Side-chain changes in a minibinder against a viral structural protein

The target is a viral structural protein, or possibly one domain of it: MEIYIELLRPVNPTGRSFITNVYGAILAKDKELIEKYKKEIMRNIPKLGFKMEEAIGRGKLISGTIAIVIDDVTKEPKKIYTKDIKVWNIEGTLSEKKEVEIF

The starting binder has 90 residues: SPDFDVEVDIFDLDGLTIGPLYIIQMEELVVVAVDKEGNYRGVGLDLREYTLEQVIDEIARNLRISREQAERIVEEIMKNPIAREALERN

Co-folded model of the target and the binder:
Amino acid sequence: MEIYIELLRPVNPTGRSFITNVYGAILAKDKELIEKYKKEIMRNIPKLGFKMEEAIGRGKLISGTIAIVIDDVTKEPKKIYTKDIKVWNIEGTLSEKKEVEIF
Amino acid sequence: SPDFDVEVDIFDLDGLTIGPLYIIQMEELVVVAVDKEGNYRGVGLDLREYTLEQVIDEIARNLRISREQAERIVEEIMKNPIAREALERN
């Protein structure tokens, strides 16, 4: 069985928001998987993020799909991989003349 | 020396599923709340940079819950003695 996690908003693959979004999506889709295999899954999410950074370079954001292959009976995670990843470049910094304020 | 560890169990609070993660080697706390519709919010904090009061405030703000609820989350996390030591350091 495969679980698909959609990262709809661009995130830094080595940032905290990547971990938060992937973990949140897994917990929302399959609480039992987290209850039984939290340590194994959580050890591999940062590794996946660093592998993506190695593949695409630093300073990039990503969106797309994370897939987790699990045993249908035991819920044992077998594989975590990326699918249909989009890579986003930072265009630049807002210039001083275009800074905005609220308040 | 400790490795990556996630000893804090998920639990329910006021209709939310709370999933804390303490990442020992990076000294980070990640907390996620999931509602009944499957929507989630989360926060990740470097515990070296935040006092306990600031951790509670950031959890409340990012999860959009009351400060009292955030205090209960932190109390549950602190049942883990390693997480407790990290949270009480500042």

The site lies on the target's helices. It mixes nonpolar surface, including Tyr23, Leu27 and Met42, with basic residues such as Arg16, Lys31 and Lys39. The binder meets it with four strands and an N-terminal loop. All structures and effects on binding described here are computed, not measured. Each mutant is compared with the parent, meaning the best design so far, and every change is in the binder.

What happens with F4E+Y40T? Predicted affinity decreases sharply. In the parent, loop residue Phe4 rests on the target's Met42, Arg43 and Pro46, while Tyr40 in the fourth strand covers target Gly24 and Ala25 and hydrogen bonds to Asn21. The mutant gives up both rings and cannot be placed reliably, so either change could be responsible.

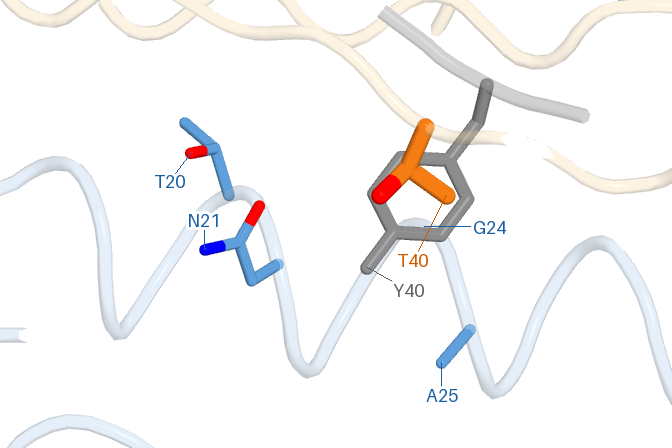
Y40T beside target Thr20, Asn21, Gly24 and Ala25, with the old side chain gray, the new one orange and target residues blue. In every panel, a dashed line is a polar contact in that particular model; some don't hold up in repeat predictions, and the text doesn't count them.

How does E28M+D46R fare? It brings a large decrease in predicted affinity, with no dependable bound arrangement. The parent's Glu28, in the third strand, forms a salt bridge with target Arg16, which Asp46 in the fourth strand only grazes. Removing both acids and adding a positive charge plausibly makes this patch unwelcoming to an arginine.

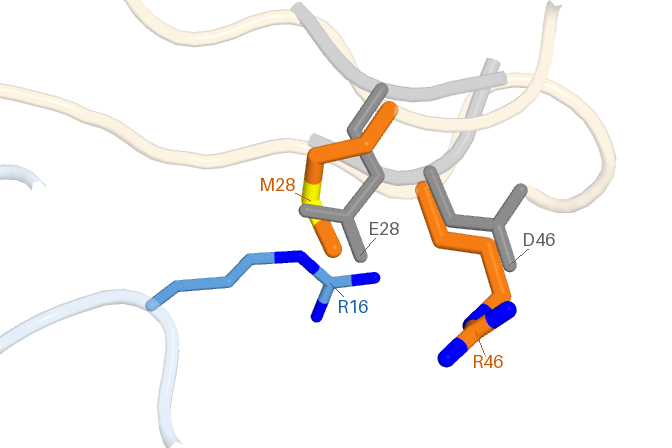
E28M+D46R laid onto the parent's pose, near target Arg16.

What about E28M alone? Predicted affinity again decreases steeply, and the binder's placement is uncertain. Methionine might lie against target Arg16 as glutamate does, but it cannot form the salt bridge, which suggests that the charge matters. This change is enough to do the damage, leaving the effect of D46R unknown.

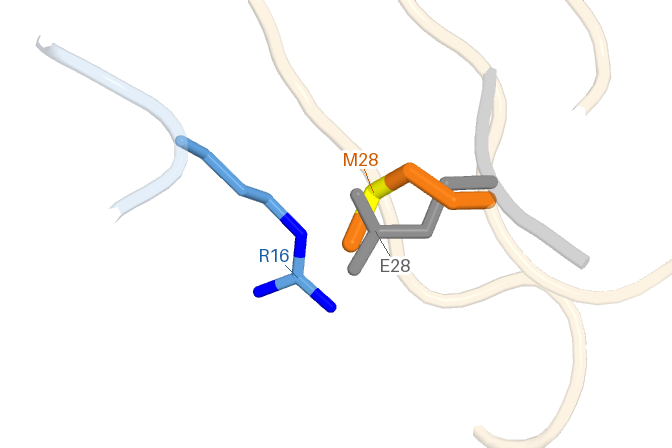
E28M superimposed on the parent's pose, with target Arg16.

What does E68D do? Predicted affinity is essentially unchanged, and the parent stays. Position 68 lies in the binder's second helix, where neither acid keeps contact with the target. Elsewhere, binder Phe4 loses its contact with target Arg43, and binder Val6 with target Met42, at no evident cost.

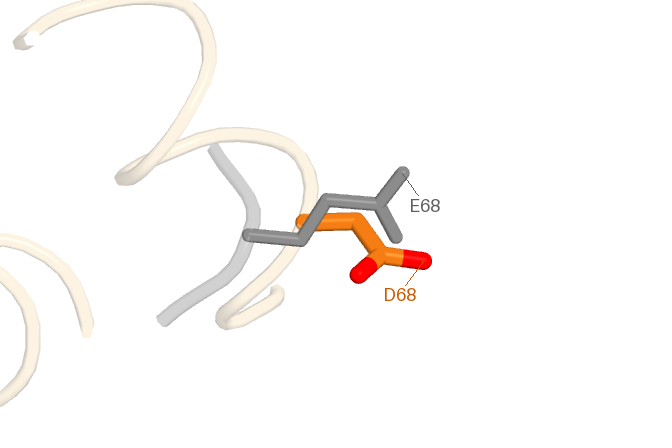
E68D, with no target residue near enough to be drawn.

And F4Y+T17V? The decrease in predicted affinity is large, and no reliable complex emerges. Tyrosine adds a hydroxyl to the ring that lies against target Met42, Arg43 and Pro46. Valine takes one away from the binder's Thr17, a second-strand residue touching target Leu27 and Lys31. Both changes look modest, and their effects cannot be separated.

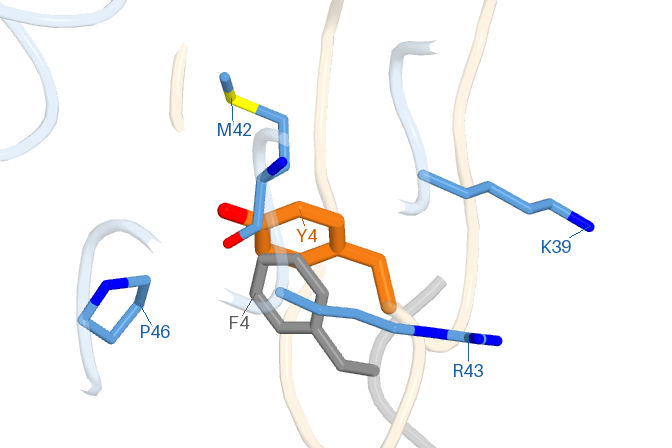
F4Y on the parent's pose, among target Lys39, Met42, Arg43 and Pro46.

What follows from D12K+D46R? Predicted affinity decreases greatly. The parent's Asp12, in the first strand, forms a salt bridge with target Lys31, and its Asp46 sits near target Arg16. The mutant has no trustworthy pose, but each change would put a positive charge near another, so repulsion is a reasonable inference.

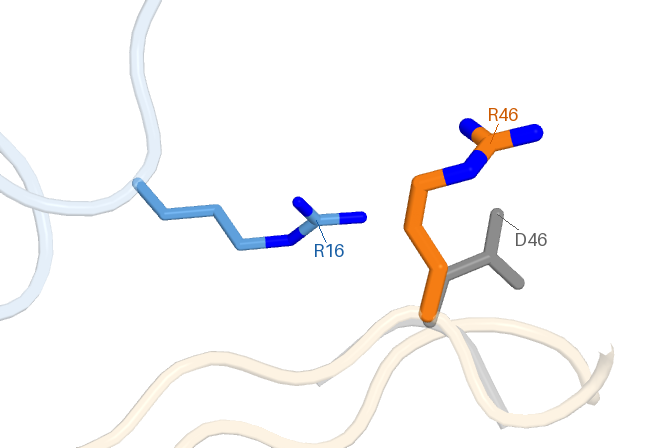
D46R overlaid on the parent's pose, beside target Arg16.

How does the binder respond to Y40Q? Its predicted affinity decreases sharply, and its position becomes uncertain. Glutamine could in principle hydrogen bond to target Asn21, but it lacks the flat ring that covers Gly24 and Ala25. Those small target residues leave a shallow surface that probably suits an aromatic face.

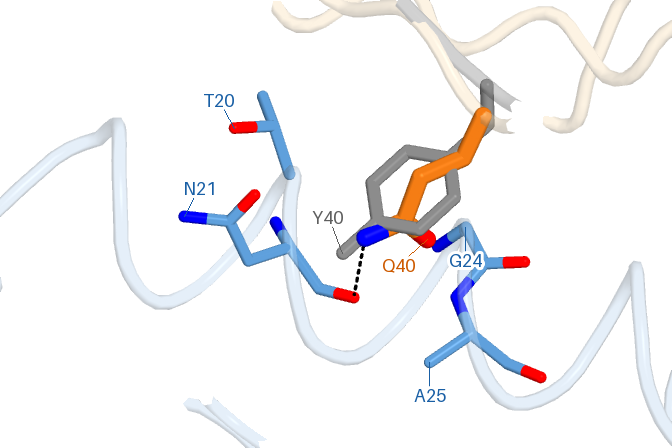
Y40Q with target Thr20, Asn21, Gly24 and Ala25.

Where does F4Y+E28W lead? It leads to a large decrease in predicted affinity, without a settled pose. Tryptophan offers plenty of surface but, like methionine, has no charge to pair with target Arg16. That could explain the result, although the new hydroxyl at binder position 4 may also contribute.

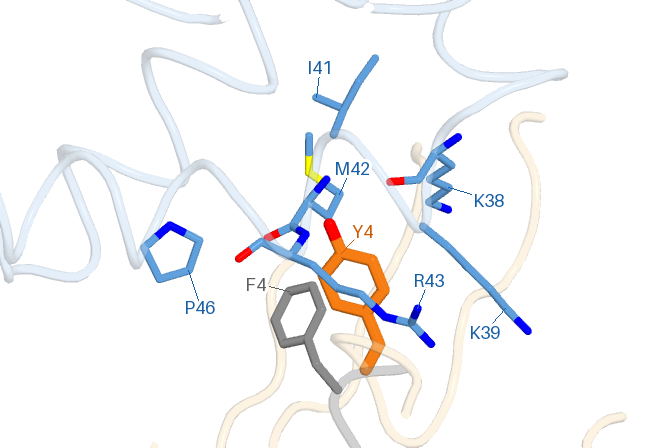
F4Y placed on the parent's pose, with target Lys38, Lys39, Ile41, Met42, Arg43 and Pro46.

What comes of V6W+T17I? Predicted affinity decreases steeply. The parent's Val6, in the first strand, sits against target Lys38, Lys39 and Met42, and its Thr17 meets target Leu27 and Lys31. Both replacements are bulkier and might hold the strands away from the target, but there is no reliable pose to confirm this.

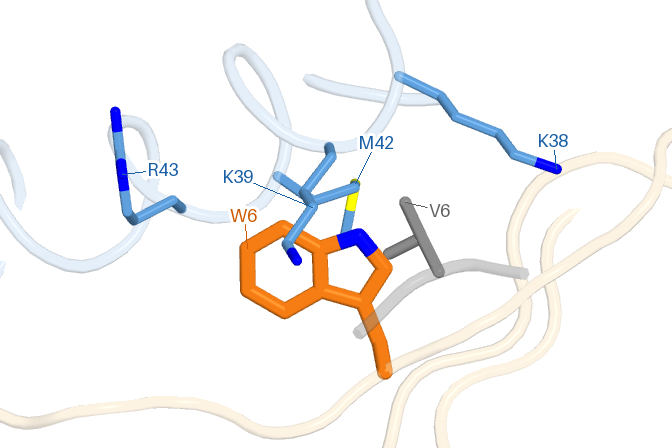
V6W near target Lys38, Lys39, Met42 and Arg43.

What is the effect of D12Q? Here too predicted affinity decreases greatly, and the binder finds no clear placement. Glutamine is polar, but longer than aspartate and neutral, so it cannot keep the salt bridge to target Lys31. Losing this acid appears costly even without a charge reversal.

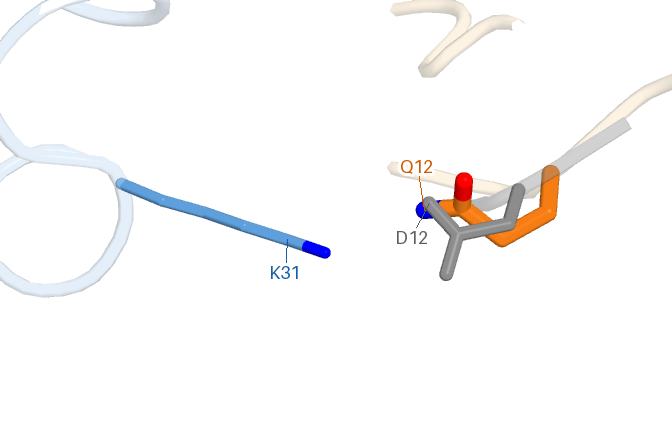
D12Q next to target Lys31.

How about V6W+I10W? There is a large decrease in predicted affinity. Along the parent's first strand, Val6 meets target Lys38, Lys39 and Met42, and Ile10 fits against target Leu27, Ile34 and Glu35. Tryptophan may be too big for either spot, though the mutant's pose is too uncertain to show which.

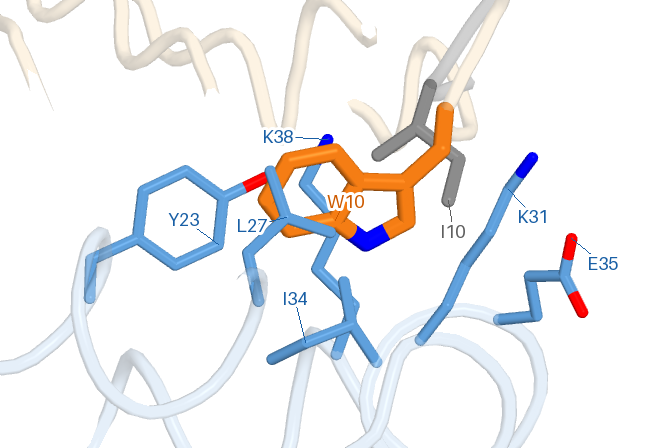
I10W laid onto the parent's pose, with target Tyr23, Leu27, Lys31, Ile34, Glu35 and Lys38.

What does P20G+Y40L bring? Predicted affinity decreases sharply, with no dependable complex. The parent's Pro20, in the second strand, hydrogen bonds through its backbone to target Lys38, and glycine may loosen that stretch. Leucine lacks the ring and hydroxyl that binder Tyr40 presents around target Asn21. That loss fits the Y40Q result, but either change could contribute.

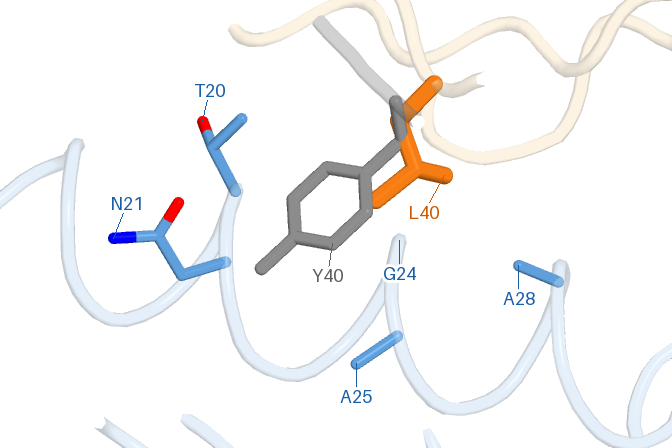
Y40L beside target Thr20, Asn21, Gly24, Ala25 and Ala28.

What happens with L21I? The predicted affinity decreases greatly. The parent's Leu21, in the second strand, nestles among target Tyr23, Lys38 and Met42, whereas the mutant cannot be positioned with confidence. Isoleucine has the same size but branches closer to the backbone, so this spot seems to depend on shape as well as hydrophobicity.

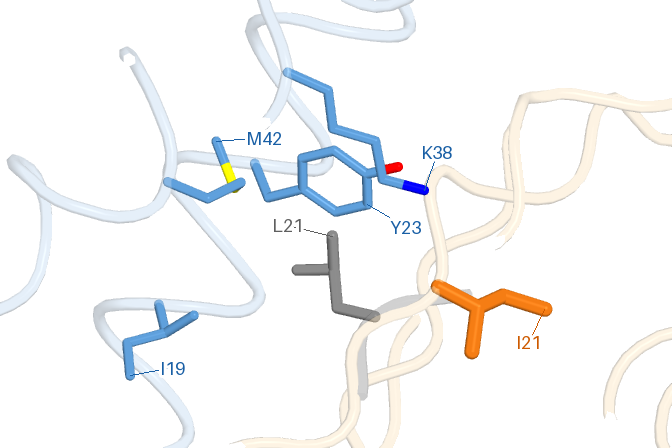
L21I on the parent's pose, among target Ile19, Tyr23, Lys38 and Met42.

How does V30F+R41G turn out? Predicted affinity increases greatly, and this mutant becomes the parent. In the third strand, Val30 only brushes target Ile19 and Thr20, while Phe30 lies against both and reaches Arg16. Binder position 41 has no lasting target contact before or after. Elsewhere, binder Pro20 gains a backbone hydrogen bond to target Tyr23 and binder Val32 meets target Thr20, while binder Val6 loses its packing against target Lys38, Lys39 and Met42. The ring plausibly fills unused space, but removing an arginine near a basic site may also help, and neither change is tested alone.

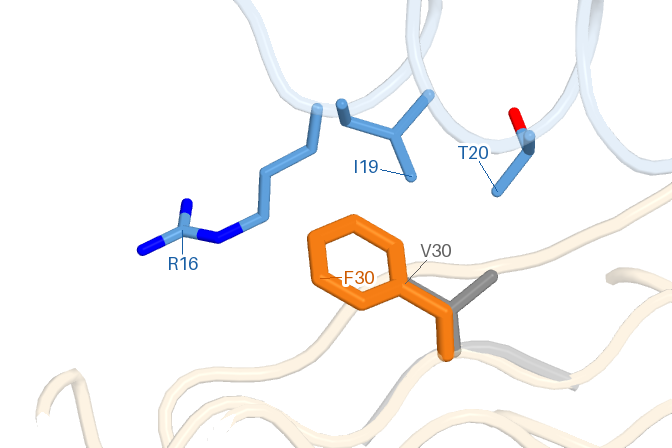
V30F with target Arg16, Ile19 and Thr20.

What does P20W do in this parent? Predicted affinity increases, and the change is carried forward. Trp20 keeps proline's backbone hydrogen bond to target Tyr23, while the backbone bonds from binder positions 20 and 8 to target Lys38 disappear. In the binder's loop, Pro2 now touches target Phe50, and Asp3 and Phe4 engage target Lys47 through a salt bridge and packing, respectively. The tryptophan side chain shows no contact that explains the gain, which may instead come from a shift in how the binder sits.

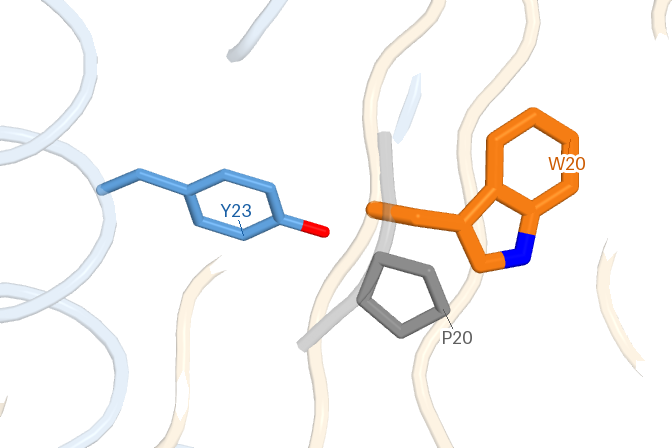
P20W beside target Tyr23.

What about P2G+G44R? Predicted affinity decreases sharply, so the parent is kept. Glycine gives up the contact between binder Pro2 and target Phe50. In the fourth strand, Gly44 scarcely reaches target Arg16 and Thr20, whereas Arg44 presses against Arg16, bringing like charges together. Binder Val8 and Ile10 also lose contact with target Tyr23, and binder Val6 with target Lys39, which it touches in this parent. Repulsion and a looser loop are both plausible causes.

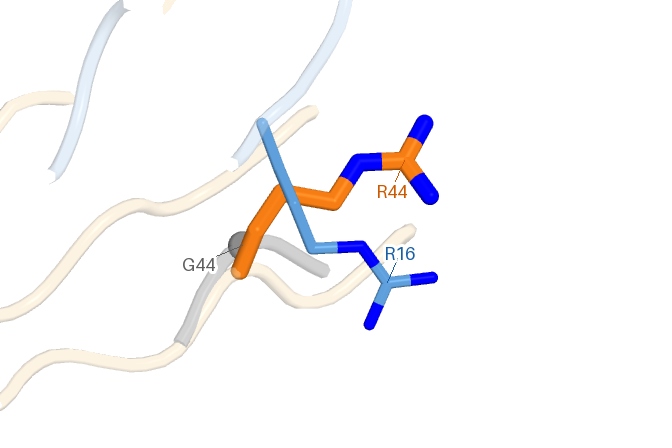
G44R near target Arg16.

The best design overall carries P20W+V30F+R41G, with a confidently modelled interface and a predicted affinity far above that of the start: SPDFDVEVDIFDLDGLTIGWLYIIQMEELFVVAVDKEGNYGGVGLDLREYTLEQVIDEIARNLRISREQAERIVEEIMKNPIAREALERN

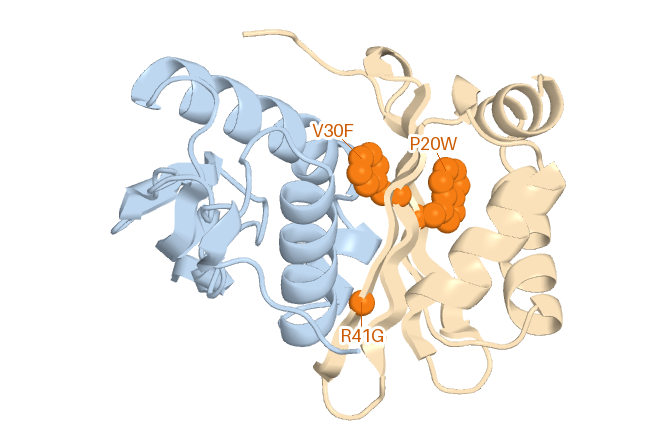
The whole final complex, with the target pale blue, the binder pale orange and the side chains changed by P20W+V30F+R41G as orange spheres.

So what does this target want from a binder? The predictions favor a closely fitted nonpolar face, with the binder's Val8, Ile10, Leu21, Val32 and Val34 covering the region around target Tyr23, Leu27 and Met42. They favor aromatic rings around that face: binder Tyr40 over target Asn21, Gly24 and Ala25 and, on the evidence of paired changes only, binder Phe30 against target Arg16 and Ile19 and binder Phe4 by target Pro46. Tryptophan is preferred to proline at binder position 20, perhaps indirectly.

The predictions also favor acids opposite the target's bases, above all binder Asp12 at target Lys31 and binder Glu28 at target Arg16. They argue against neutralizing either acid, exchanging Tyr40 for a nonaromatic residue or moving the branch of Leu21. Less certainly, since these changes come only in pairs, they discourage tryptophan at binder positions 6 and 10 and new positive charge near target Arg16.